Researcher: The target is a head decoration protein from Zooshikellaceae: MIADSQHHSIAAQPIIITGNQPITTVTVTIAKGQKLKPYSVLGRDNKGQYRLSDKNANDGSEVPDCVLPYAMDTTSKETTAGVYTSICLNPAILQLGPGHTTDTVFQPLRERGILLQAPSIF

The starting nanobody, numbered sequentially along its chain, is: EVQLVESGGGLVQTGGSLRLSCTASGSISGFIEMGWYRQVPGTQYELVAGIFFGGFIGYEDSVKGRFTISRDNAKNTLYLQMNSLKPEDTGMYYCAGILLKSASDSWGQGTQVTVSS

Predicted structure:
């Protein structure tokens, strides 16, 4: 597992929504063999199935595409799930796959309607 | 907006049960997701259980089989039934949700759960 920089020490309750972006969702198929945490950033593979976006993948899923808001375990079989396709999120809550950082997922997600904004300091 | 108020926390011995309630000041049908977060001392907030669009329910791995989330739209209330409690479950539990129409999160004030060994 590649270490991530998403580990934040925050004393106050988390902020999830950080801007006024319309919220849209779709249903997708999650590939077999995934153990996903809430707010995992997913990519779509060349079979049209979704998995944790790994920057080192070469099947298309290396490109961030959507966000899964709940935990899911597809170890035994592929499963359908609802995902956000448009929303404005605090980047601190995201679960990023190997090789990805807030910087690497920012532009691909923005192009799809998922905006990342840090909360206002006040 | 919709205010959320938690209740049902308290002190309980290991192996015991608690039922948390989260009552909304208005209809909960406008939430695209609602769930329970907890902050265990010395850790970040984590989503313990949630009910999401399409009726999907998700649980954090350490609580699967022990905790059950449910909601009653007629009473505008979200519940968390917590069984087989462990000291590791100690923390402040928050009800939170995302309102679809306003694209904003709503958070309660929290209810303390303390599990003694």
């Amino acid at each position: 597992m590649i270490a991530d920089s998403q580990h934040h020490s925050i004393a106050a309750q988390p902020i999830i929504i950080t801007g006024n972006q319309p919220i849209t969702t779709v249903t997708v198929t999650i590939a077999k063999g995934q153990k996903l945490k809430p707010y995992s950033v997913l990519g779509r593979d060349n079979k049209g199935q979704y998995r944790l976006s790994d920057k080192n993948a070469n099947d298309g899923s290396e490109v961030p595409d959507c966000v899964l808001p709940y935990a899911m375990d597809t170890t035994s079989k592929e499963t359908t799930a609802g995902v956000y396709t448009s929303i404005c999120l605090n980047p601190a809550i995201l679960q990023l796959g190997p090789g990805h950082t807030t910087d690497t997922v920012f532009q691909p997600l923005r192009e799809r309607g998922i905006l990342l904004q840090a909360p206002s300091i006040f | 907006e919709v205010q959320l108020v938690e209740s049902g926390g308290g002190l309980v011995q290991t192996g015991g049960s608690l039922r948390l309630s989260c009552t909304a000041s208005g209809s909960i049908s406008g939430f695209i997701e609602m769930g329970w977060y907890r902050q265990v001392p010395g850790t970040q907030y984590e989503l313990v259980a949630g009910i999401f669009f399409g009726g999907f329910i998700g649980y954090e791995d350490s609580v699967k089989g022990r905790f059950t989330i449910s909601r009653d739209n007629a009473k505008n209330t979200l519940y968390l039934q917590m069984n087989s409690l462990k000291p590791e479950d100690t923390g402040m539990y928050y009800c939170a949700g995302i309102l679809l129409k306003s694209a904003s999160d709503s958070w309660g004030q929290g209810t303390q759960v303390t599990v003694s060994s």

Modeller: Every structure here, and every gain, loss or lack of change in binding, is a computational estimate rather than a measurement.

Researcher: In the binder, CDR2's Phe53 packs against the target's Thr25, Pro69, Gly82, Val83 and Tyr84. CDR3's Asp105 touches target Ile16 and Ile17 and hydrogen-bonds to their backbone. How does Phe53Gln with Asp105Trp look for binding?

Modeller: Very poor; predicted binding deteriorates sharply. No reliable pose emerges, so there are no new contacts to describe. Losing an aromatic ring from a largely nonpolar patch could be responsible, as could putting a bulky one where backbone hydrogen bonds were.

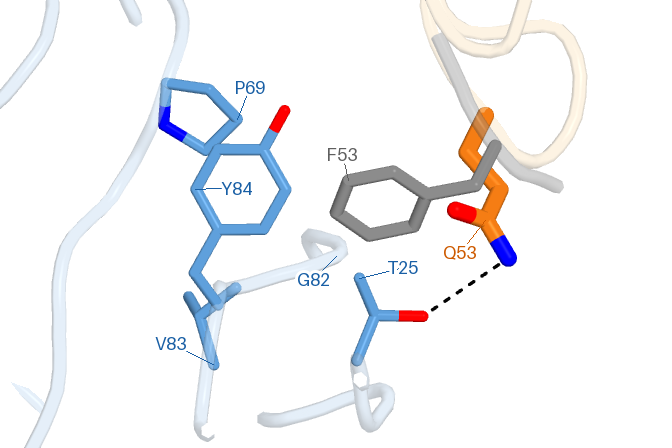
Phe53Gln near target Thr25, Pro69, Gly82, Val83 and Tyr84, with the old side chain gray, the new one orange and target residues blue. Only one of the repeated predictions is pictured each time, with dashes for its possible hydrogen bonds; the text counts only contacts that most of the models share.

Researcher: Should I prioritize Phe53Ile alone, at that same patch, when choosing which binders to make?

Modeller: No, deprioritize it; predicted binding falls steeply. Isoleucine keeps target Pro69, Gly82 and Tyr84 but loses Thr25 and Val83. Being hydrophobic is apparently insufficient: the patch seems to need the reach and flat face of the ring.

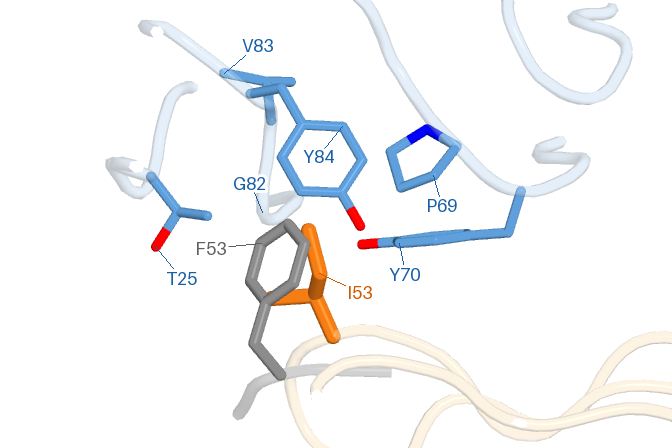
Phe53Ile among target Thr25, Pro69, Tyr70, Gly82, Val83 and Tyr84.

Researcher: The binder's Phe56, in CDR2, rests on target Tyr70 and Met72, and Ala103, in CDR3, on target Ile23. Is binding diminished in the candidate with Phe56Leu and Ala103Met?

Modeller: Yes, it is predicted to be greatly diminished. Leu56 holds only Tyr70, while Met103 adds target Asn20 and Gln21 to Ile23. The lost aromatic surface may outweigh the longer reach, though methionine could itself be the problem.

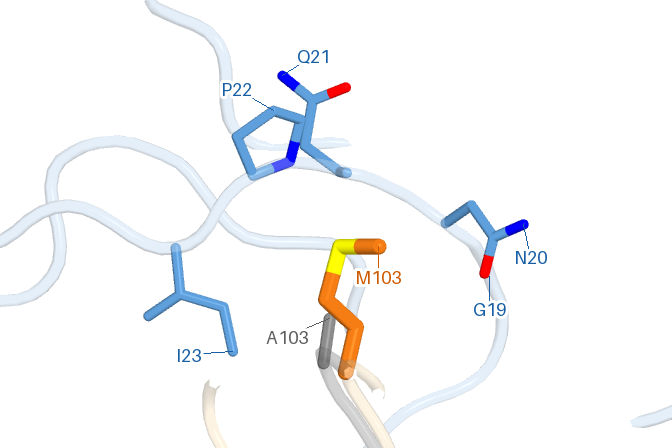
Ala103Met beside the target stretch from Gly19 to Ile23.

Researcher: CDR2's Phe52 lies against target Pro69 and Tyr70. Does Phe52Ile, with Phe56Tyr at the Tyr70 and Met72 contact, give better affinity than the running best has?

Modeller: No, poorer predicted affinity. Ile52 keeps both partners, and Tyr56 keeps Tyr70 while trading Met72 for target Ala81 and Gly82. Elsewhere, binder Asp105 stops packing on target Ile17, and binder Trp107 on Ile16. Isoleucine may cover its partners less well than a ring, but the two replacements can't be separated.

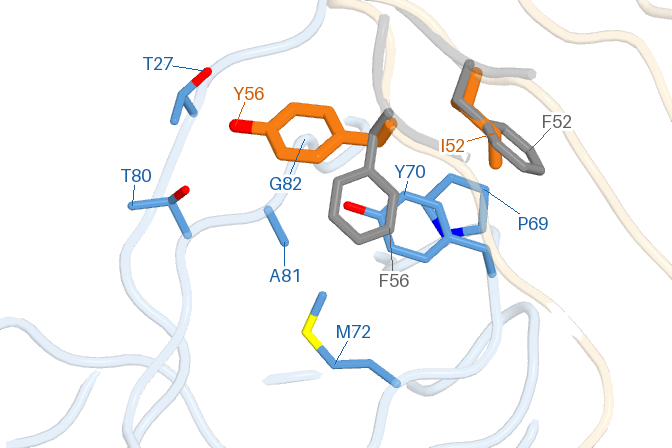
Phe56Tyr and Phe52Ile near target Pro69, Tyr70, Met72, Ala81 and Gly82.

Researcher: Gly58, in CDR2, has no steady target contact, and Ser104, in CDR3, only grazes target Ile17. Would Gly58Asn with Ser104Asp be preferred over the running best?

Modeller: No, the running best is predicted to bind better. Asn58 reaches target Tyr70 and Ala71, and Asp104 remains marginal. However, binder Leu47 loses target Pro38, and Trp107 loses Ile16. A side chain at 58 may nudge the binder out of its seat.

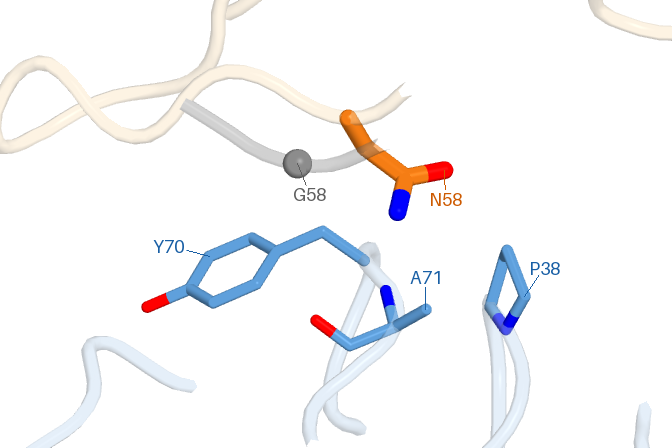
Gly58Asn near target Pro38, Tyr70 and Ala71.

Researcher: The binder's Glu33, in CDR1, hydrogen-bonds to target Tyr39 and Tyr84. How does Glu33Val look?

Modeller: Poor; modelled binding deteriorates. Valine makes neither bond and scarcely reaches Tyr84. A long side chain ending in a carboxylate suits tyrosine hydroxyls, so those missing bonds are the likely cost.

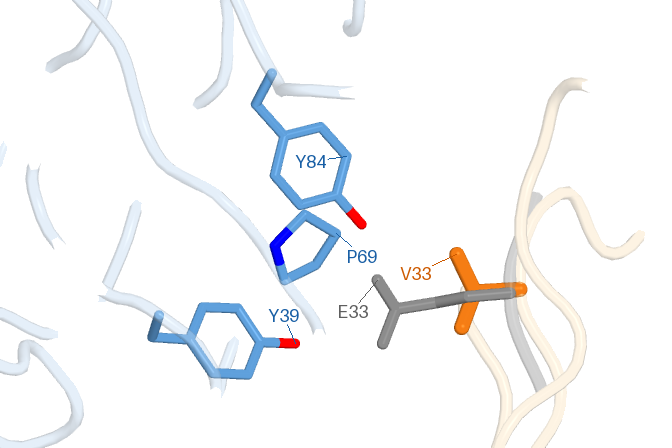
Glu33Val with target Tyr39, Pro69 and Tyr84.

Researcher: CDR3's Ser102 just brushes target Asn20. Should I prioritize Ser102Asp?

Modeller: No particular reason to; predicted binding is essentially unchanged. Aspartate stays just as peripheral, which probably explains why the charge is tolerated. Binder Phe56 picks up target Thr80, Ala81 and Gly82 without evident benefit, and the running best stays.

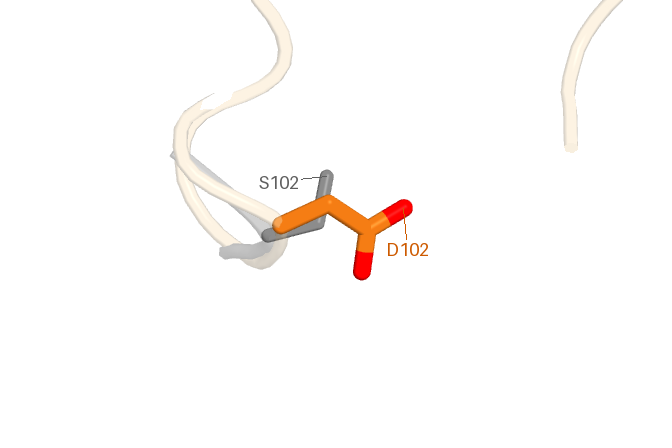
Ser102Asp, with no target residue close enough to be drawn.

Researcher: Next to the binder's Gly58, which lacks a steady partner, Tyr59 makes glancing contact with target Ala71. Is binding diminished with Gly58Leu and Tyr59Phe?

Modeller: Yes, severely in the prediction, and the binder finds no dependable pose. Leucine may crowd a place where glycine fits, although an effect of removing the tyrosine hydroxyl can't be excluded.

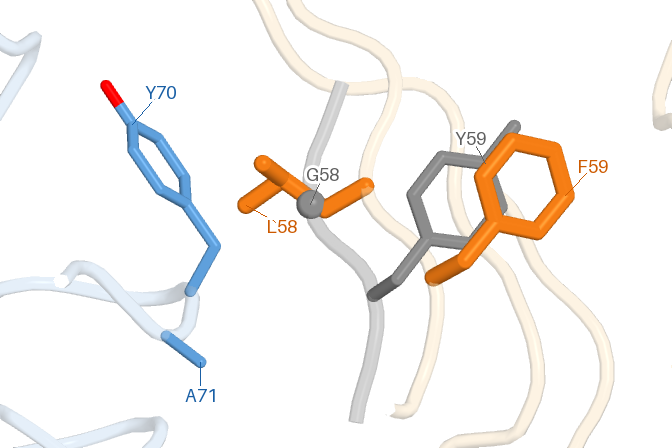
Gly58Leu and Tyr59Phe near target Tyr70 and Ala71.

Researcher: Phe56Met replaces the binder's ring on target Tyr70 and Met72, and Asp105Lys replaces its link to the backbone of target Ile16 and Ile17. Does this pair give better affinity than the running best?

Modeller: No, far poorer predicted affinity, with the binder's placement left uncertain. Methionine gives up a rigid ring, and lysine reverses the charge and cannot accept hydrogen bonds through its side chain. Either could matter.

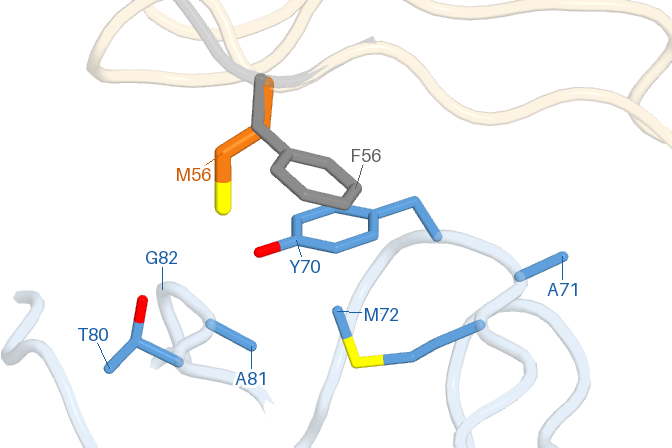
Phe56Met, with the variant laid onto the earlier design's pose, near target Tyr70, Met72, Ala81 and Gly82.

Researcher: CDR1's Ile32 lightly touches target Ile23, Thr25 and Tyr84. Would Ile32Lys be preferred when paired with Gly58Ala, at the glycine with no steady contact?

Modeller: No, the running best is expected to bind much better, and this candidate has no trustworthy pose. Lysine brings a charge near a largely nonpolar surface, and even a methyl group may be unwelcome at 58. Both explanations are tentative.

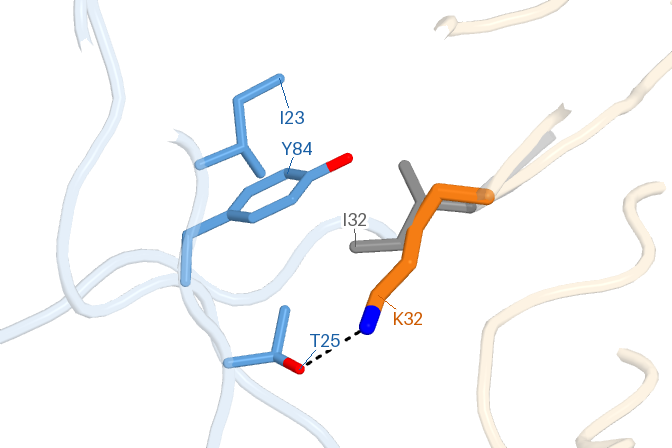
Ile32Lys near target Ile23, Thr25 and Tyr84.

Researcher: How does Gly58Phe, at that same glycine, look together with Ala103Met, where the binder's alanine touches target Ile23?

Modeller: Very poor; predicted binding drops a long way. Phe58 meets target Pro38 and Ala71, and Met103 meets Gln21, Pro22 and Ile23. Binder Phe53 also gains target Tyr70, and Asp105 gains Ile15. These added contacts don't explain the decline; touching more of the target need not mean fitting it better.

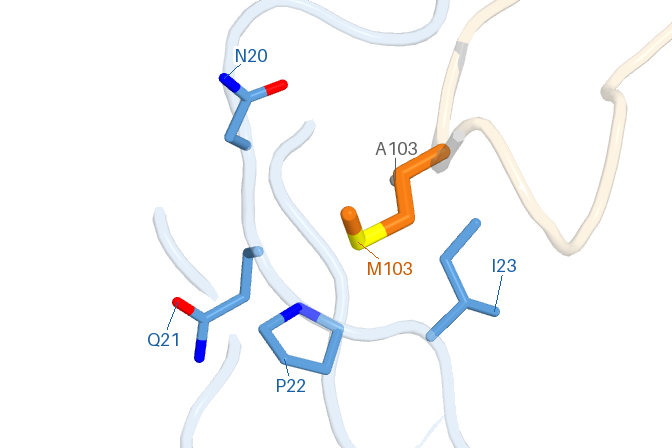
Ala103Met beside target Asn20, Gln21, Pro22 and Ile23.

Researcher: Should I prioritize Phe53Leu with Gly58Asp? The binder's ring spans target Thr25, Pro69 and Gly82 through Tyr84, while the glycine has no regular partner.

Modeller: No, deprioritize it; computed binding falls heavily. Leu53 keeps Thr25, Pro69 and Gly82 but loses Val83 and Tyr84, and Asp58 touches target Ala71. Incomplete coverage at 53 is again plausible. Every replacement of Gly58 also accompanies a decline, though always alongside another change.

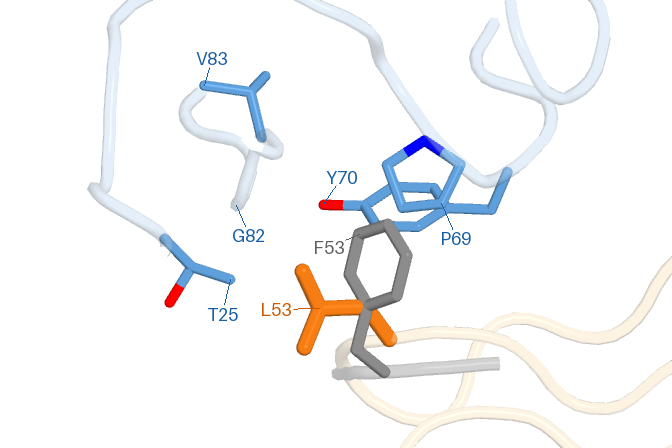
Phe53Leu, with the old binder laid onto the new pose, near target Thr25, Pro69, Tyr70, Gly82 and Val83.

Researcher: Back to the binder's Phe52, on target Pro69 and Tyr70. Is binding diminished in the Phe52Tyr variant?

Modeller: No; it is predicted to be enhanced, and this candidate becomes the running best. Tyr52 keeps both partners, and binder Phe56 gains target Ala81 and Gly82. Binder Asp105 loses its packing on target Ile17, and Trp107 on Ile16. Keeping the ring while adding a hydroxyl may seat CDR2 better, but no new hydrogen bond appears. Similar shifts accompany Phe52Ile with Phe56Tyr, so they can't explain the gain by themselves.

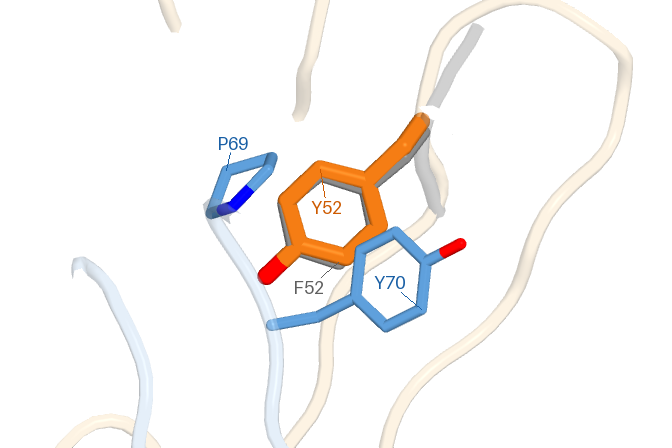
Phe52Tyr against target Pro69 and Tyr70.

Researcher: In CDR3, Lys101 has no steady target contact, and Ala103 sits on target Ile23. Does Lys101Arg with Ala103Leu give better affinity than the running best, which now has Tyr52?

Modeller: Yes, better predicted affinity, and both replacements carry forward. Arg101 still has no steady partner. Leu103 touches target Asn20 as well as Ile23, and binder Ile32 now packs against Ile23 too. Closer nonpolar packing there is plausible, though arginine may contribute indirectly. Size alone seems unlikely to be the reason, since both Met103 candidates fare badly.

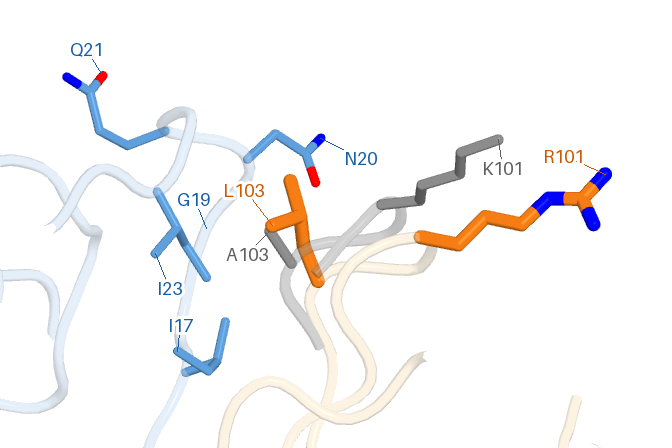
Ala103Leu and Lys101Arg near target Ile17, Gly19, Asn20, Gln21 and Ile23.

Researcher: The binder's Leu103 now contacts target Asn20 and Ile23, while Asp105 packs on Ile16 and bonds to the backbone of Ile16 and Ile17. Would Leu103Pro with Asp105Gln be preferred over the running best?

Modeller: Yes, it is predicted to bind better and becomes the new running best. Pro103 keeps both contacts and may stiffen CDR3. Gln105 still packs on Ile16, and its backbone partners are now target Pro14 and Ile16. A neutral amide can both donate and accept hydrogen bonds, which could suit exposed backbone among nonpolar side chains. Neither replacement can take sole credit.

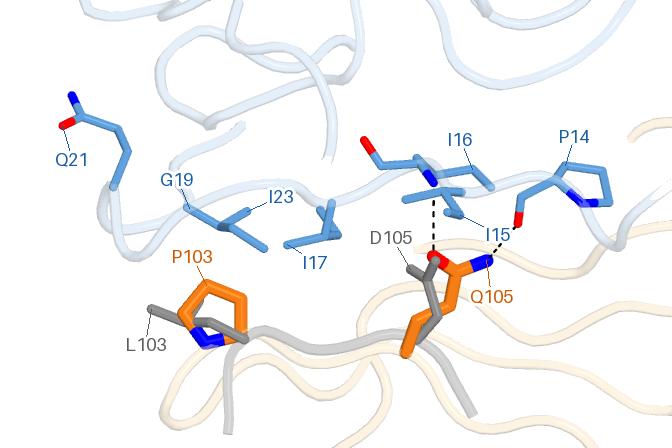
Leu103Pro and Asp105Gln along target Pro14 to Ile17, Gly19, Gln21 and Ile23.

Researcher: How does Phe53Asp with Gln105Tyr look? The binder's Phe53 still covers its patch from target Thr25 to Tyr84, and Gln105 bonds to the backbone of target Pro14 and Ile16.

Modeller: Very poor; predicted binding deteriorates markedly. Asp53 hydrogen-bonds to Thr25 but gives up the ring's packing. Tyr105 lies against target Ile16 and Ile17 without the backbone bonds, and binder Ile98 loses its contact with Ile16. Each site probably receives the chemistry that better suits the other.

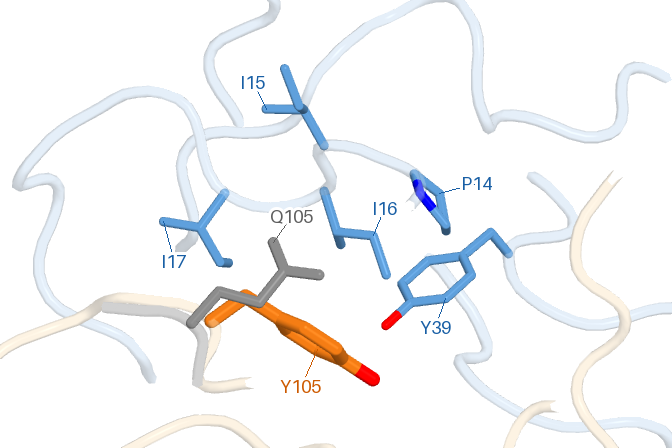
Gln105Tyr near target Pro14, Ile15, Ile16, Ile17 and Tyr39.

Researcher: The binder's Glu33 bonds to target Tyr39 and Tyr84 and also packs on Tyr84, part of the patch under Phe53. Should I prioritize Glu33Asp with Phe53Leu?

Modeller: No, deprioritize it; predicted binding falls. Asp33 retains only the hydrogen bond to Tyr84, probably because it is too short to bridge both tyrosines. Leu53 touches target Thr25, Gly82, Val83 and Tyr84 but misses Pro69, and binder Ile98 again loses target Ile16. Both replacements shrink a side chain, and their costs can't be told apart.

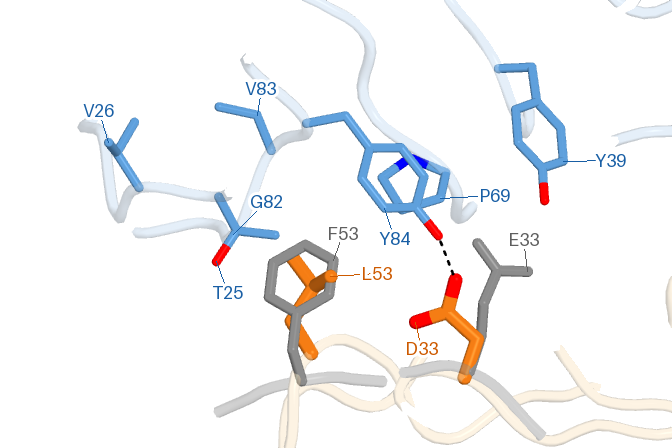
Phe53Leu and Glu33Asp near target Thr25, Tyr39, Pro69, Gly82, Val83 and Tyr84.

Researcher: Which design comes out best overall?

Modeller: The one carrying Phe52Tyr, Lys101Arg, Ala103Pro and Asp105Gln relative to the start. It is predicted to bind far better than the starting nanobody, with a confidently modelled interface: EVQLVESGGGLVQTGGSLRLSCTASGSISGFIEMGWYRQVPGTQYELVAGIYFGGFIGYEDSVKGRFTISRDNAKNTLYLQMNSLKPEDTGMYYCAGILLRSPSQSWGQGTQVTVSS

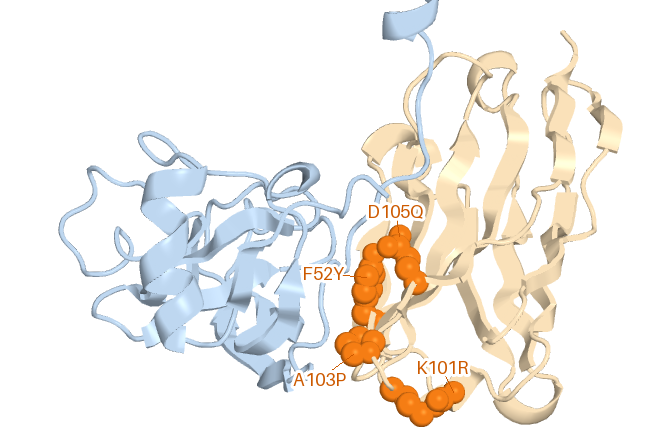
The whole final complex, with the target pale blue, the binder pale orange and side chains that differ from the start as orange spheres.

Researcher: What does this target want from a binder?

Modeller: The predictions favor an aromatic CDR2: Phe53 across target Thr25, Pro69, Gly82, Val83 and Tyr84, Tyr52 on Pro69 and Tyr70, and Phe56 on Tyr70, Ala81 and Gly82. They also favor the binder's Glu33, long and polar enough to bond to both target Tyr39 and Tyr84.

In CDR3, they favor proline at 103, with leucine also workable, against target Asn20 and Ile23, and glutamine at 105 for the backbone of target Pro14 and Ile16. Those preferences come from paired replacements, as does Arg101, which has no steady contact. Position 102 tolerates aspartate.

Other contacts come from binder residues that are never varied. Ile98 and Leu100 meet the target's isoleucines, framework Tyr37, Tyr45 and Trp107 gather around target Pro14, Leu47 meets target Pro38, and Asp61 forms a salt bridge with target Lys35.

The clearest things to avoid, according to the predictions, are losing the ring at binder position 53 and losing the hydrogen bonds at 33. On weaker, paired evidence, they also disfavor any side chain at 58, aliphatic residues at 52 or 56, lysine at 32, methionine at 103, and aromatics or lysine at 105.